Target, a nuclear transport factor 2 family protein from Bacteroidota: MARSRKWVLALALLPFLWVSCTSSMNKNKIKNNQIMEVSQQEKQGILHAIDLYVEGGRKASGRIAAEAFSPTATMSWTEDGKLKSVPIQALFDGFDTWQPMEASYELTTLDVAEDVAIVRIESQFGPSKFADMFTLVKDGDLWKIVSKVYHVKK

Starting minibinder: DQELRNLLENVKKLLRAAKDPKAKALPEFFLPIARNQFEQLKKEAKDKELIKEFEEYYKKAKAAYDRLSQ

The two are predicted to dock like this:
Amino acid sequence: MARSRKWVLALALLPFLWVSCTSSMNKNKIKNNQIMEVSQQEKQGILHAIDLYVEGGRKASGRIAAEAFSPTATMSWTEDGKLKSVPIQALFDGFDTWQPMEASYELTTLDVAEDVAIVRIESQFGPSKFADMFTLVKDGDLWKIVSKVYHVKK
Amino acid sequence: DQELRNLLENVKKLLRAAKDPKAKALPEFFLPIARNQFEQLKKEAKDKELIKEFEEYYKKAKAAYDRLSQ
Repeated sequence: MARSRKWVLALALLPFLWVSCTSSMNKNKIKNNQIMEVSQQEKQGILHAIDLYVEGGRKASGRIAAEAFSPTATMSWTEDGKLKSVPIQALFDGFDTWQPMEASYELTTLDVAEDVAIVRIESQFGPSKFADMFTLVKDGDLWKIVSKVYHVKK
Repeated sequence: DQELRNLLENVKKLLRAAKDPKAKALPEFFLPIARNQFEQLKKEAKDKELIKEFEEYYKKAKAAYDRLSQ
């Protein structure tokens, strides 16, 4: 009788310890999945802004491109060794001037820190190829490009 | 050669913009891009008259823009 009760108590304690260990591991796994999902959601939001920019060129639509940018954003480049910079409105007006064209990009770098980000792409708009860099800030629930710098490839 | 014809029409629009001080940023940004697109398209282009016409309109647009940028 005493040996039989001690065996029953020992068996009851084993399931308890196993359940406690399993529960702790499951909580950590759920936390990690939630962190990965938020990080992926932020990356998707950042790339959505890049997609709108490229789609604006593809469709020759300044209105589509304007959804991707802060209205105070700028574009800058080097021309004959000198810095050039224009308000982003020139891009929108230019897309409205151009014809629809093939457009594509390849992501090379995306880095996000809380509500700011950088993106680097290799892009092509019709026959022209570019090296592009973007800075972005999260504005409410939407990521906006605040600066574009670029090099036109020969 | 349809892309080169489209590009020529775009340069004509840039020339008109280069005559308007309020629109100066447009040719400032797009004239070098139009030039780059032309140099790429020229590699396969066979219409010498279209090439010549592009060069003429590009020169006019660049000169008009340069006058605004003084």

All structures and outcomes here are computed predictions, plausible but untested by experiment.

## Design 1: L14I/F29W

Carrying L14I/F29W, the binder is predicted to bind far more weakly than the starting baseline. Its Phe29 sits against the target's Met75, Trp77, Ala90, Leu91 and Tyr150. Tryptophan hydrogen-bonds to the Ala90 backbone but leaves Tyr150, while binder Ile14 only grazes target Trp98, where leucine rested. The larger ring may fit poorly, though either swap could be responsible.

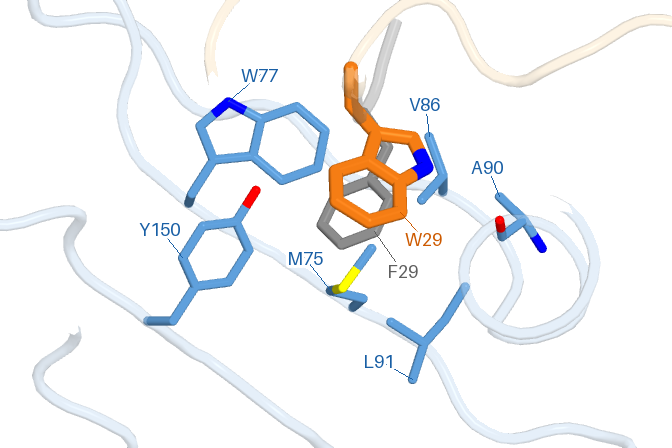
F29W beside target Met75, Trp77, Ala90 and Tyr150, with the old side chain gray, the new one orange and target residues blue. Here and below, any dashes link polar atoms that lie close in one sampled model; the text goes by what most predictions agree on, which may be fewer bonds.

## Design 2: N10S/E28K

The N10S/E28K variant shows sharply reduced predicted binding. Binder position 10 still touches target Trp98, but Lys28 loses glutamate's salt bridge to target Lys84 and its contact with Val86, and the binder shifts. Charge reversal is the likelier cause, though it is not isolated here.

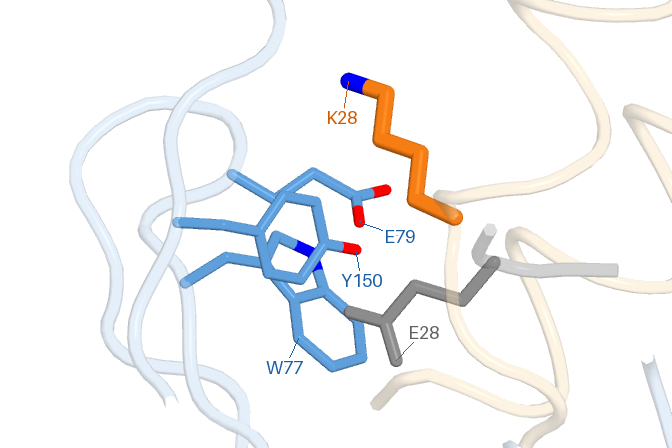
E28K near target Trp77, Glu79 and Tyr150, with the old binder overlaid on the new pose.

## Design 3: F29I/Q40E

Think of F29I/Q40E as roughly neutral for predicted binding, so the baseline stays. Binder Ile29 keeps the target's Met75, Trp77 and Ala90, trading Leu91 and Tyr150 for Val86. Binder Phe30 picks up Leu91, which may compensate, and position 40 touches target Pro127 as before.

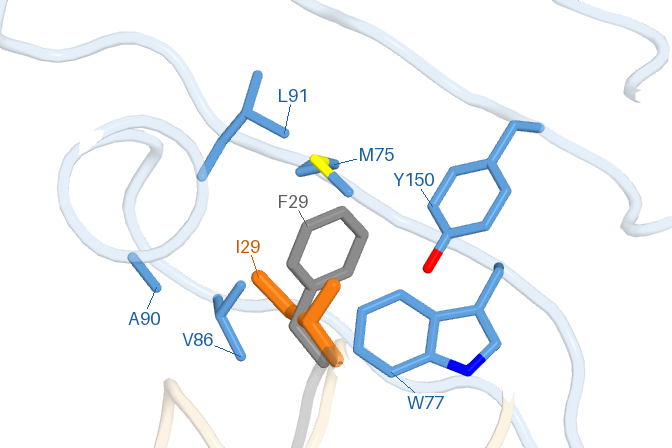
F29I among target Met75, Trp77, Val86, Ala90, Leu91 and Tyr150.

## Design 4: E28A

With E28A, modelled binding is severely impaired. Alanine still meets target Trp77 but loses Val86 and the Lys84 salt bridge, and the binder repositions. Simply removing the glutamate is enough, which suggests that it anchors the pose.

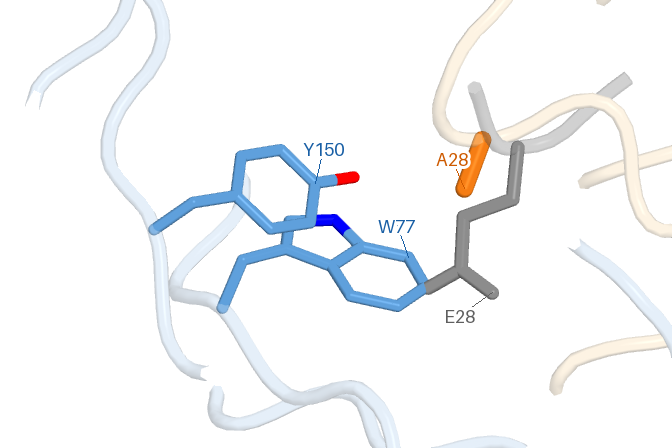
E28A near target Trp77 and Tyr150, with the old binder overlaid on the new pose.

## Design 5: E28H

The E28H variant shows much weaker predicted binding. Histidine keeps target Trp77, reaches Val152 and hydrogen-bonds to Tyr150, but Lys84 and Val86 are lost and the binder moves again. The new contacts apparently cannot replace the charge pair.

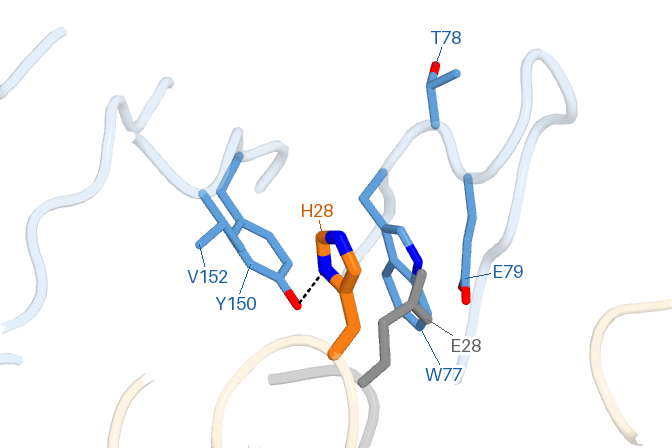
E28H near target Trp77, Tyr150 and Val152, with the old binder overlaid on the new pose.

## Design 6: N36V

Think of N36V as a large downgrade to predicted binding. Binder Asn36 hydrogen-bonds to target Ser128 and the Lys153 backbone while lying against Val152. Valine's side chain cannot form such bonds and keeps only Val152. Binder Gln37 takes up a bond to Ser128, seemingly too little to make up for the missing amide.

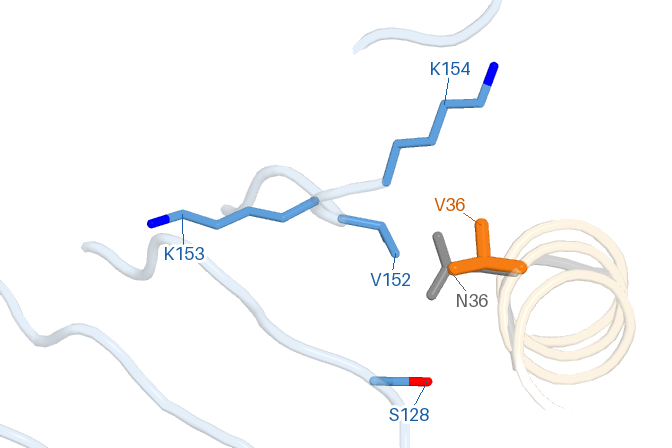
N36V beside target Ser128, Val152, Lys153 and Lys154.

## Design 7: A25D/Q37M

Carrying A25D/Q37M, the binder improves in predicted binding and becomes the baseline. Its Met37 exchanges glutamine's hydrogen bond to target Trp98 for packing against that residue, keeps Pro127, and adds Ser128, including a hydrogen bond from its own backbone. Binder position 25 stays on target Val86, and binder Ile33 gains target Tyr150. A flexible, nonpolar chain plausibly suits the tryptophan and proline rings, but the credit cannot be divided between the swaps.

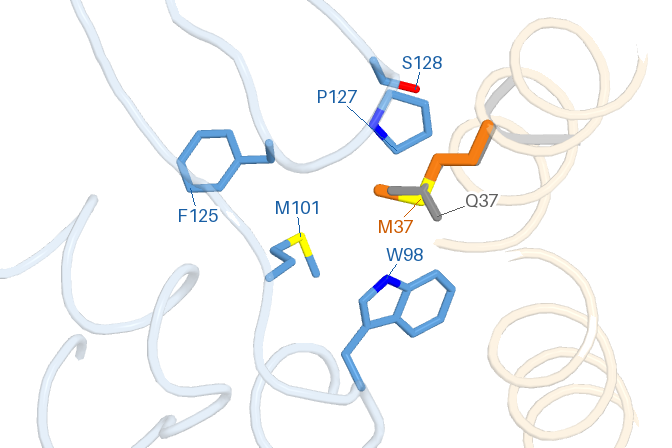
Q37M among target Trp98, Met101, Phe125, Pro127 and Ser128.

## Design 8: N10R

The N10R variant shows greatly reduced computed binding. In the baseline, binder Asn10 touches target Trp98 and hydrogen-bonds to Gln99. Arginine touches both but bonds to the target's Thr97 backbone instead, and binder Lys13 loses its own bond there. The two long, positive side chains may compete.

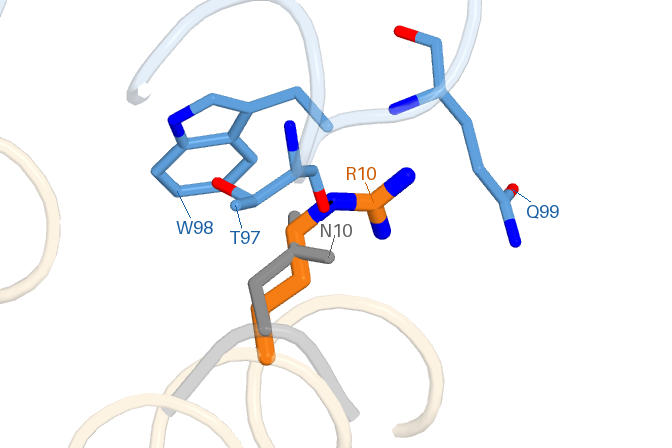
N10R beside target Thr97, Trp98 and Gln99.

## Design 9: L14A

Think of L14A as a downgrade to predicted binding. Neither the baseline's Leu14 nor alanine touches the target consistently, but binder Phe30 loses target Gly94. The effect looks indirect: leucine may brace the residues that do make contact.

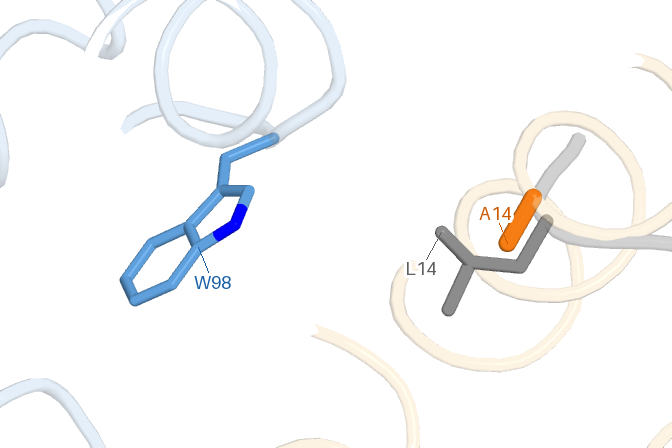
L14A shown with target Trp98.

## Design 10: D25I

With D25I, the binder is expected to bind far less well. Its Asp25 rests on target Val86, whereas isoleucine only brushes Val86, Pro87 and Ala90. A branched side chain may sit awkwardly despite these nonpolar neighbours, but the contacts do not explain so large a drop.

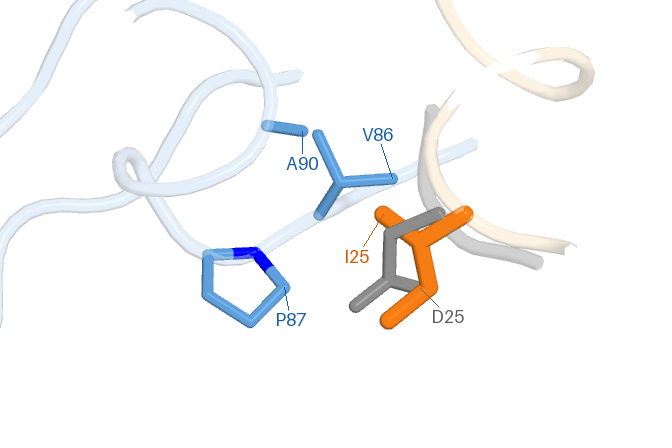
D25I near target Val86, Pro87 and Ala90.

## Design 11: N10F/F30M

The N10F/F30M variant shows much poorer predicted binding. Binder Phe10 lies against target Thr97 and Trp98 without asparagine's bond to Gln99, while binder Met30 keeps target Gly94 and Trp98. The binder's Asn6, Asp25 and Leu26 also lose contacts, suggesting a wider loosening that cannot be assigned to either swap.

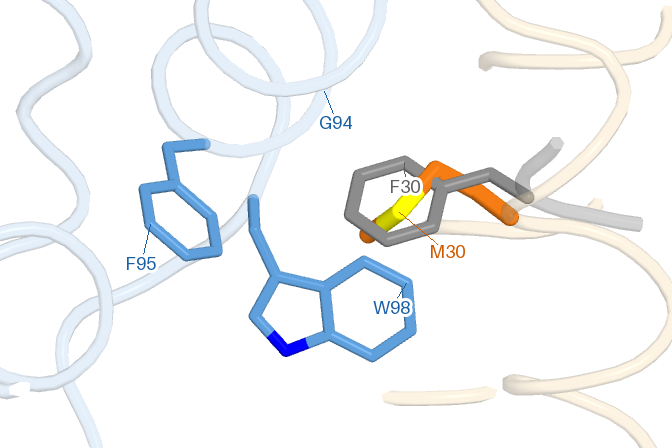
F30M beside target Gly94, Phe95 and Trp98.

## Design 12: F29W/L41I

Think of F29W/L41I as a steep downgrade to modelled binding. Binder Trp29 again bonds to the target's Ala90 backbone and loses Tyr150, this time reaching Gly94. Binder position 41 stays on target Pro127. The repeat casts suspicion on tryptophan, although neither design tests it alone.

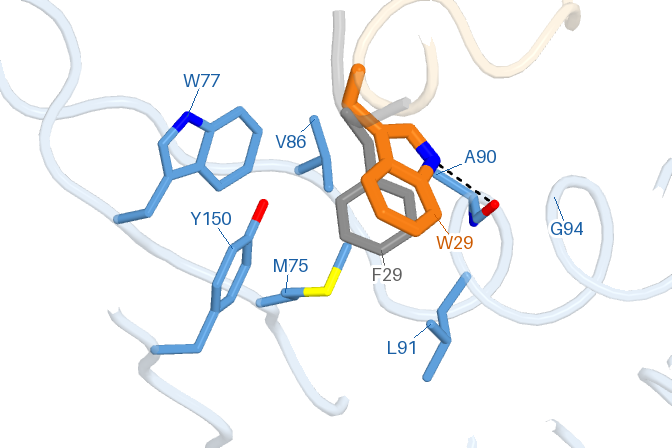
F29W among target Met75, Trp77, Ala90, Leu91, Gly94 and Tyr150.

## Design 13: F30A/M37F

Carrying F30A/M37F, the binder is impaired in predicted binding. Its Ala30 gives up target Gly94 and Trp98. Its Phe37 adds target Met101 and Phe125 but drops the backbone bond to Ser128, and binder Asn36 loses its bond to target Lys153. The losses seem to outweigh the extra packing.

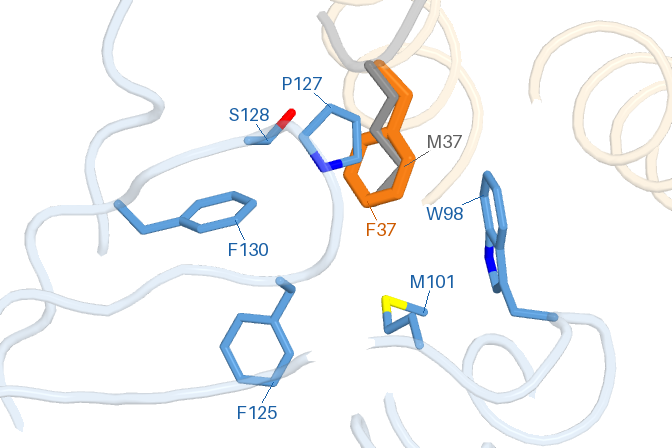
M37F among target Trp98, Met101, Phe125, Pro127 and Ser128.

## Design 14: N10S/F30S

The N10S/F30S variant shows reduced predicted binding. Binder Ser10 hydrogen-bonds to the target backbone at Thr97 and Gln99 but leaves Trp98. Binder Ser30 only skims the surface that phenylalanine covered at target Gly94 and Trp98. Both swaps thin the packing around that tryptophan, a possible cause.

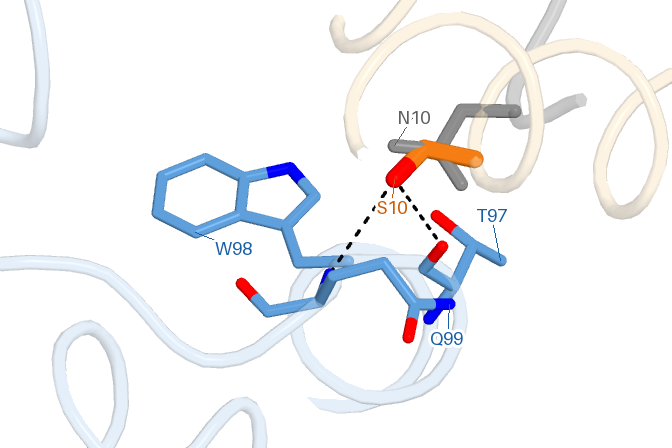
N10S beside target Thr97, Trp98 and Gln99.

## Design 15: E28A

Think of E28A, now made alongside the binder's Asp25 and Met37, as a major downgrade to predicted binding once more. Target Lys84 and Val86 are lost, Trp77 remains, and the binder slips into another pose. This baseline appears to depend on the glutamate too.

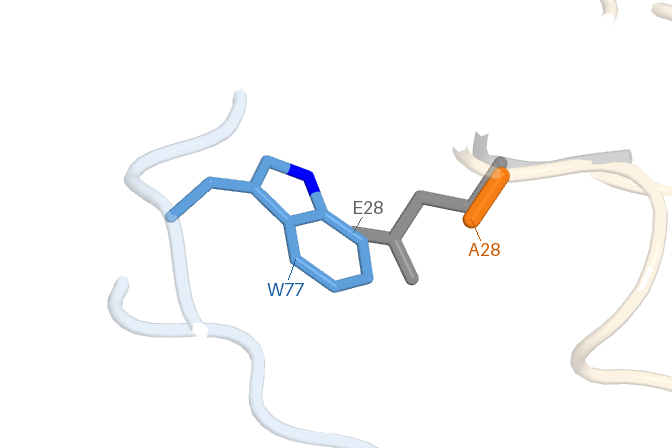
E28A near target Trp77, with the old binder overlaid on the new pose.

## Design 16: M37E

With M37E, computed binding falls below the baseline. Glutamate hydrogen-bonds to target Trp98, as the original glutamine did, and still touches it and Pro127. However, binder positions 36 and 37 both lose their bonds to target Ser128. This supports the inference that the patch prefers methionine to a polar side chain.

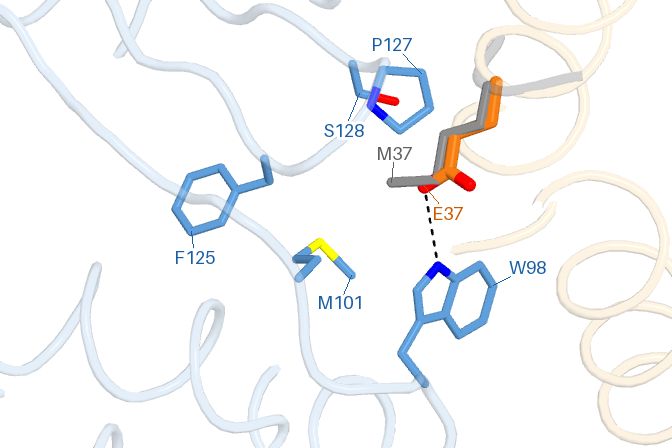
M37E among target Trp98, Met101, Phe125, Pro127 and Ser128.

## Design 17: F30Q

The F30Q variant shows strongly reduced predicted binding. Glutamine retains target Gly94 and Trp98 and adds hydrogen bonds to Thr97 and the Gly94 backbone. Yet the binder's Asp25, Leu26 and Glu28 lose the target's Val86, Asp93 and Trp77, respectively. The aromatic ring may help seat this whole stretch of helix.

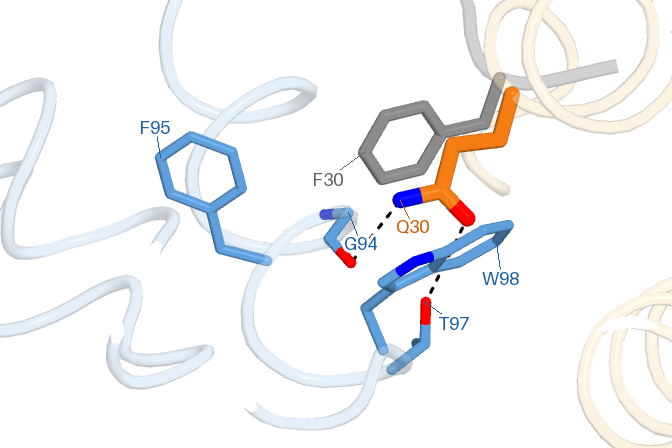
F30Q beside target Gly94, Phe95, Thr97 and Trp98.

## Design 18: N10T

Think of N10T as an upgrade to predicted binding, and it joins the baseline. Threonine leaves asparagine's partners, target Trp98 and Gln99, to nestle against Thr97 and bond to its backbone in place of binder Lys13. Arginine and serine also made that bond, so the advantage may lie in threonine's compact, branched shape.

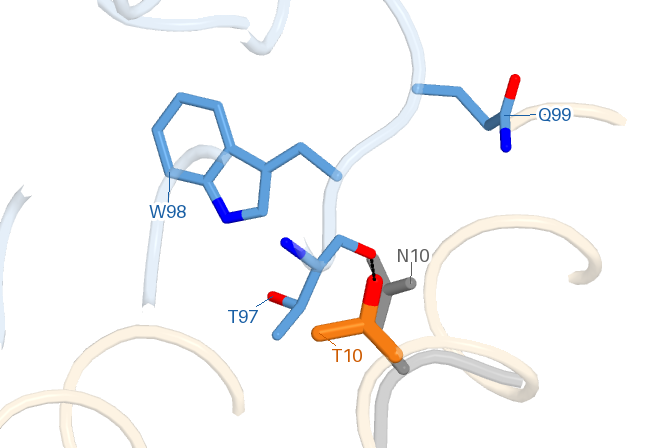
N10T beside target Thr97, Trp98 and Gln99.

## What the target wants

The best design overall carries N10T/A25D/Q37M and is predicted to bind far better than the start: DQELRNLLETVKKLLRAAKDPKAKDLPEFFLPIARNMFEQLKKEAKDKELIKEFEEYYKKAKAAYDRLSQ

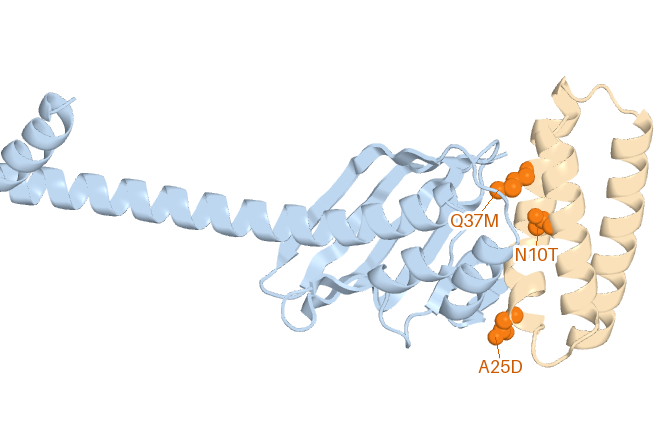
The final complex, with the target pale blue, the binder pale orange and the N10T/A25D/Q37M side chains as orange spheres.

The predictions favor an interface carried mainly by the binder's second helix, with a nonpolar core between two polar anchors. Binder Glu28 pairs with target Lys84, and binder Asn36 bonds to target Ser128 and Lys153. Between them, binder Phe29 covers the target patch around Met75, Trp77 and Tyr150, where isoleucine also seems tolerated. Binder Phe30 covers target Gly94 and Trp98, and the unvaried Ile33 meets target Phe130 and Tyr150.

Around this core, the binder is predicted to do best with methionine at 37, threonine at 10, aspartate rather than isoleucine at 25, and a supporting leucine at 14.

The predictions argue against removing the charge at binder position 28 or the amide at 36, and against glutamine at 30, glutamate at 37 or arginine at 10. Paired swaps also cast doubt on tryptophan at 29 and on other replacements at 30. An added hydrogen bond is no guarantee of better predicted binding, especially when existing packing is lost.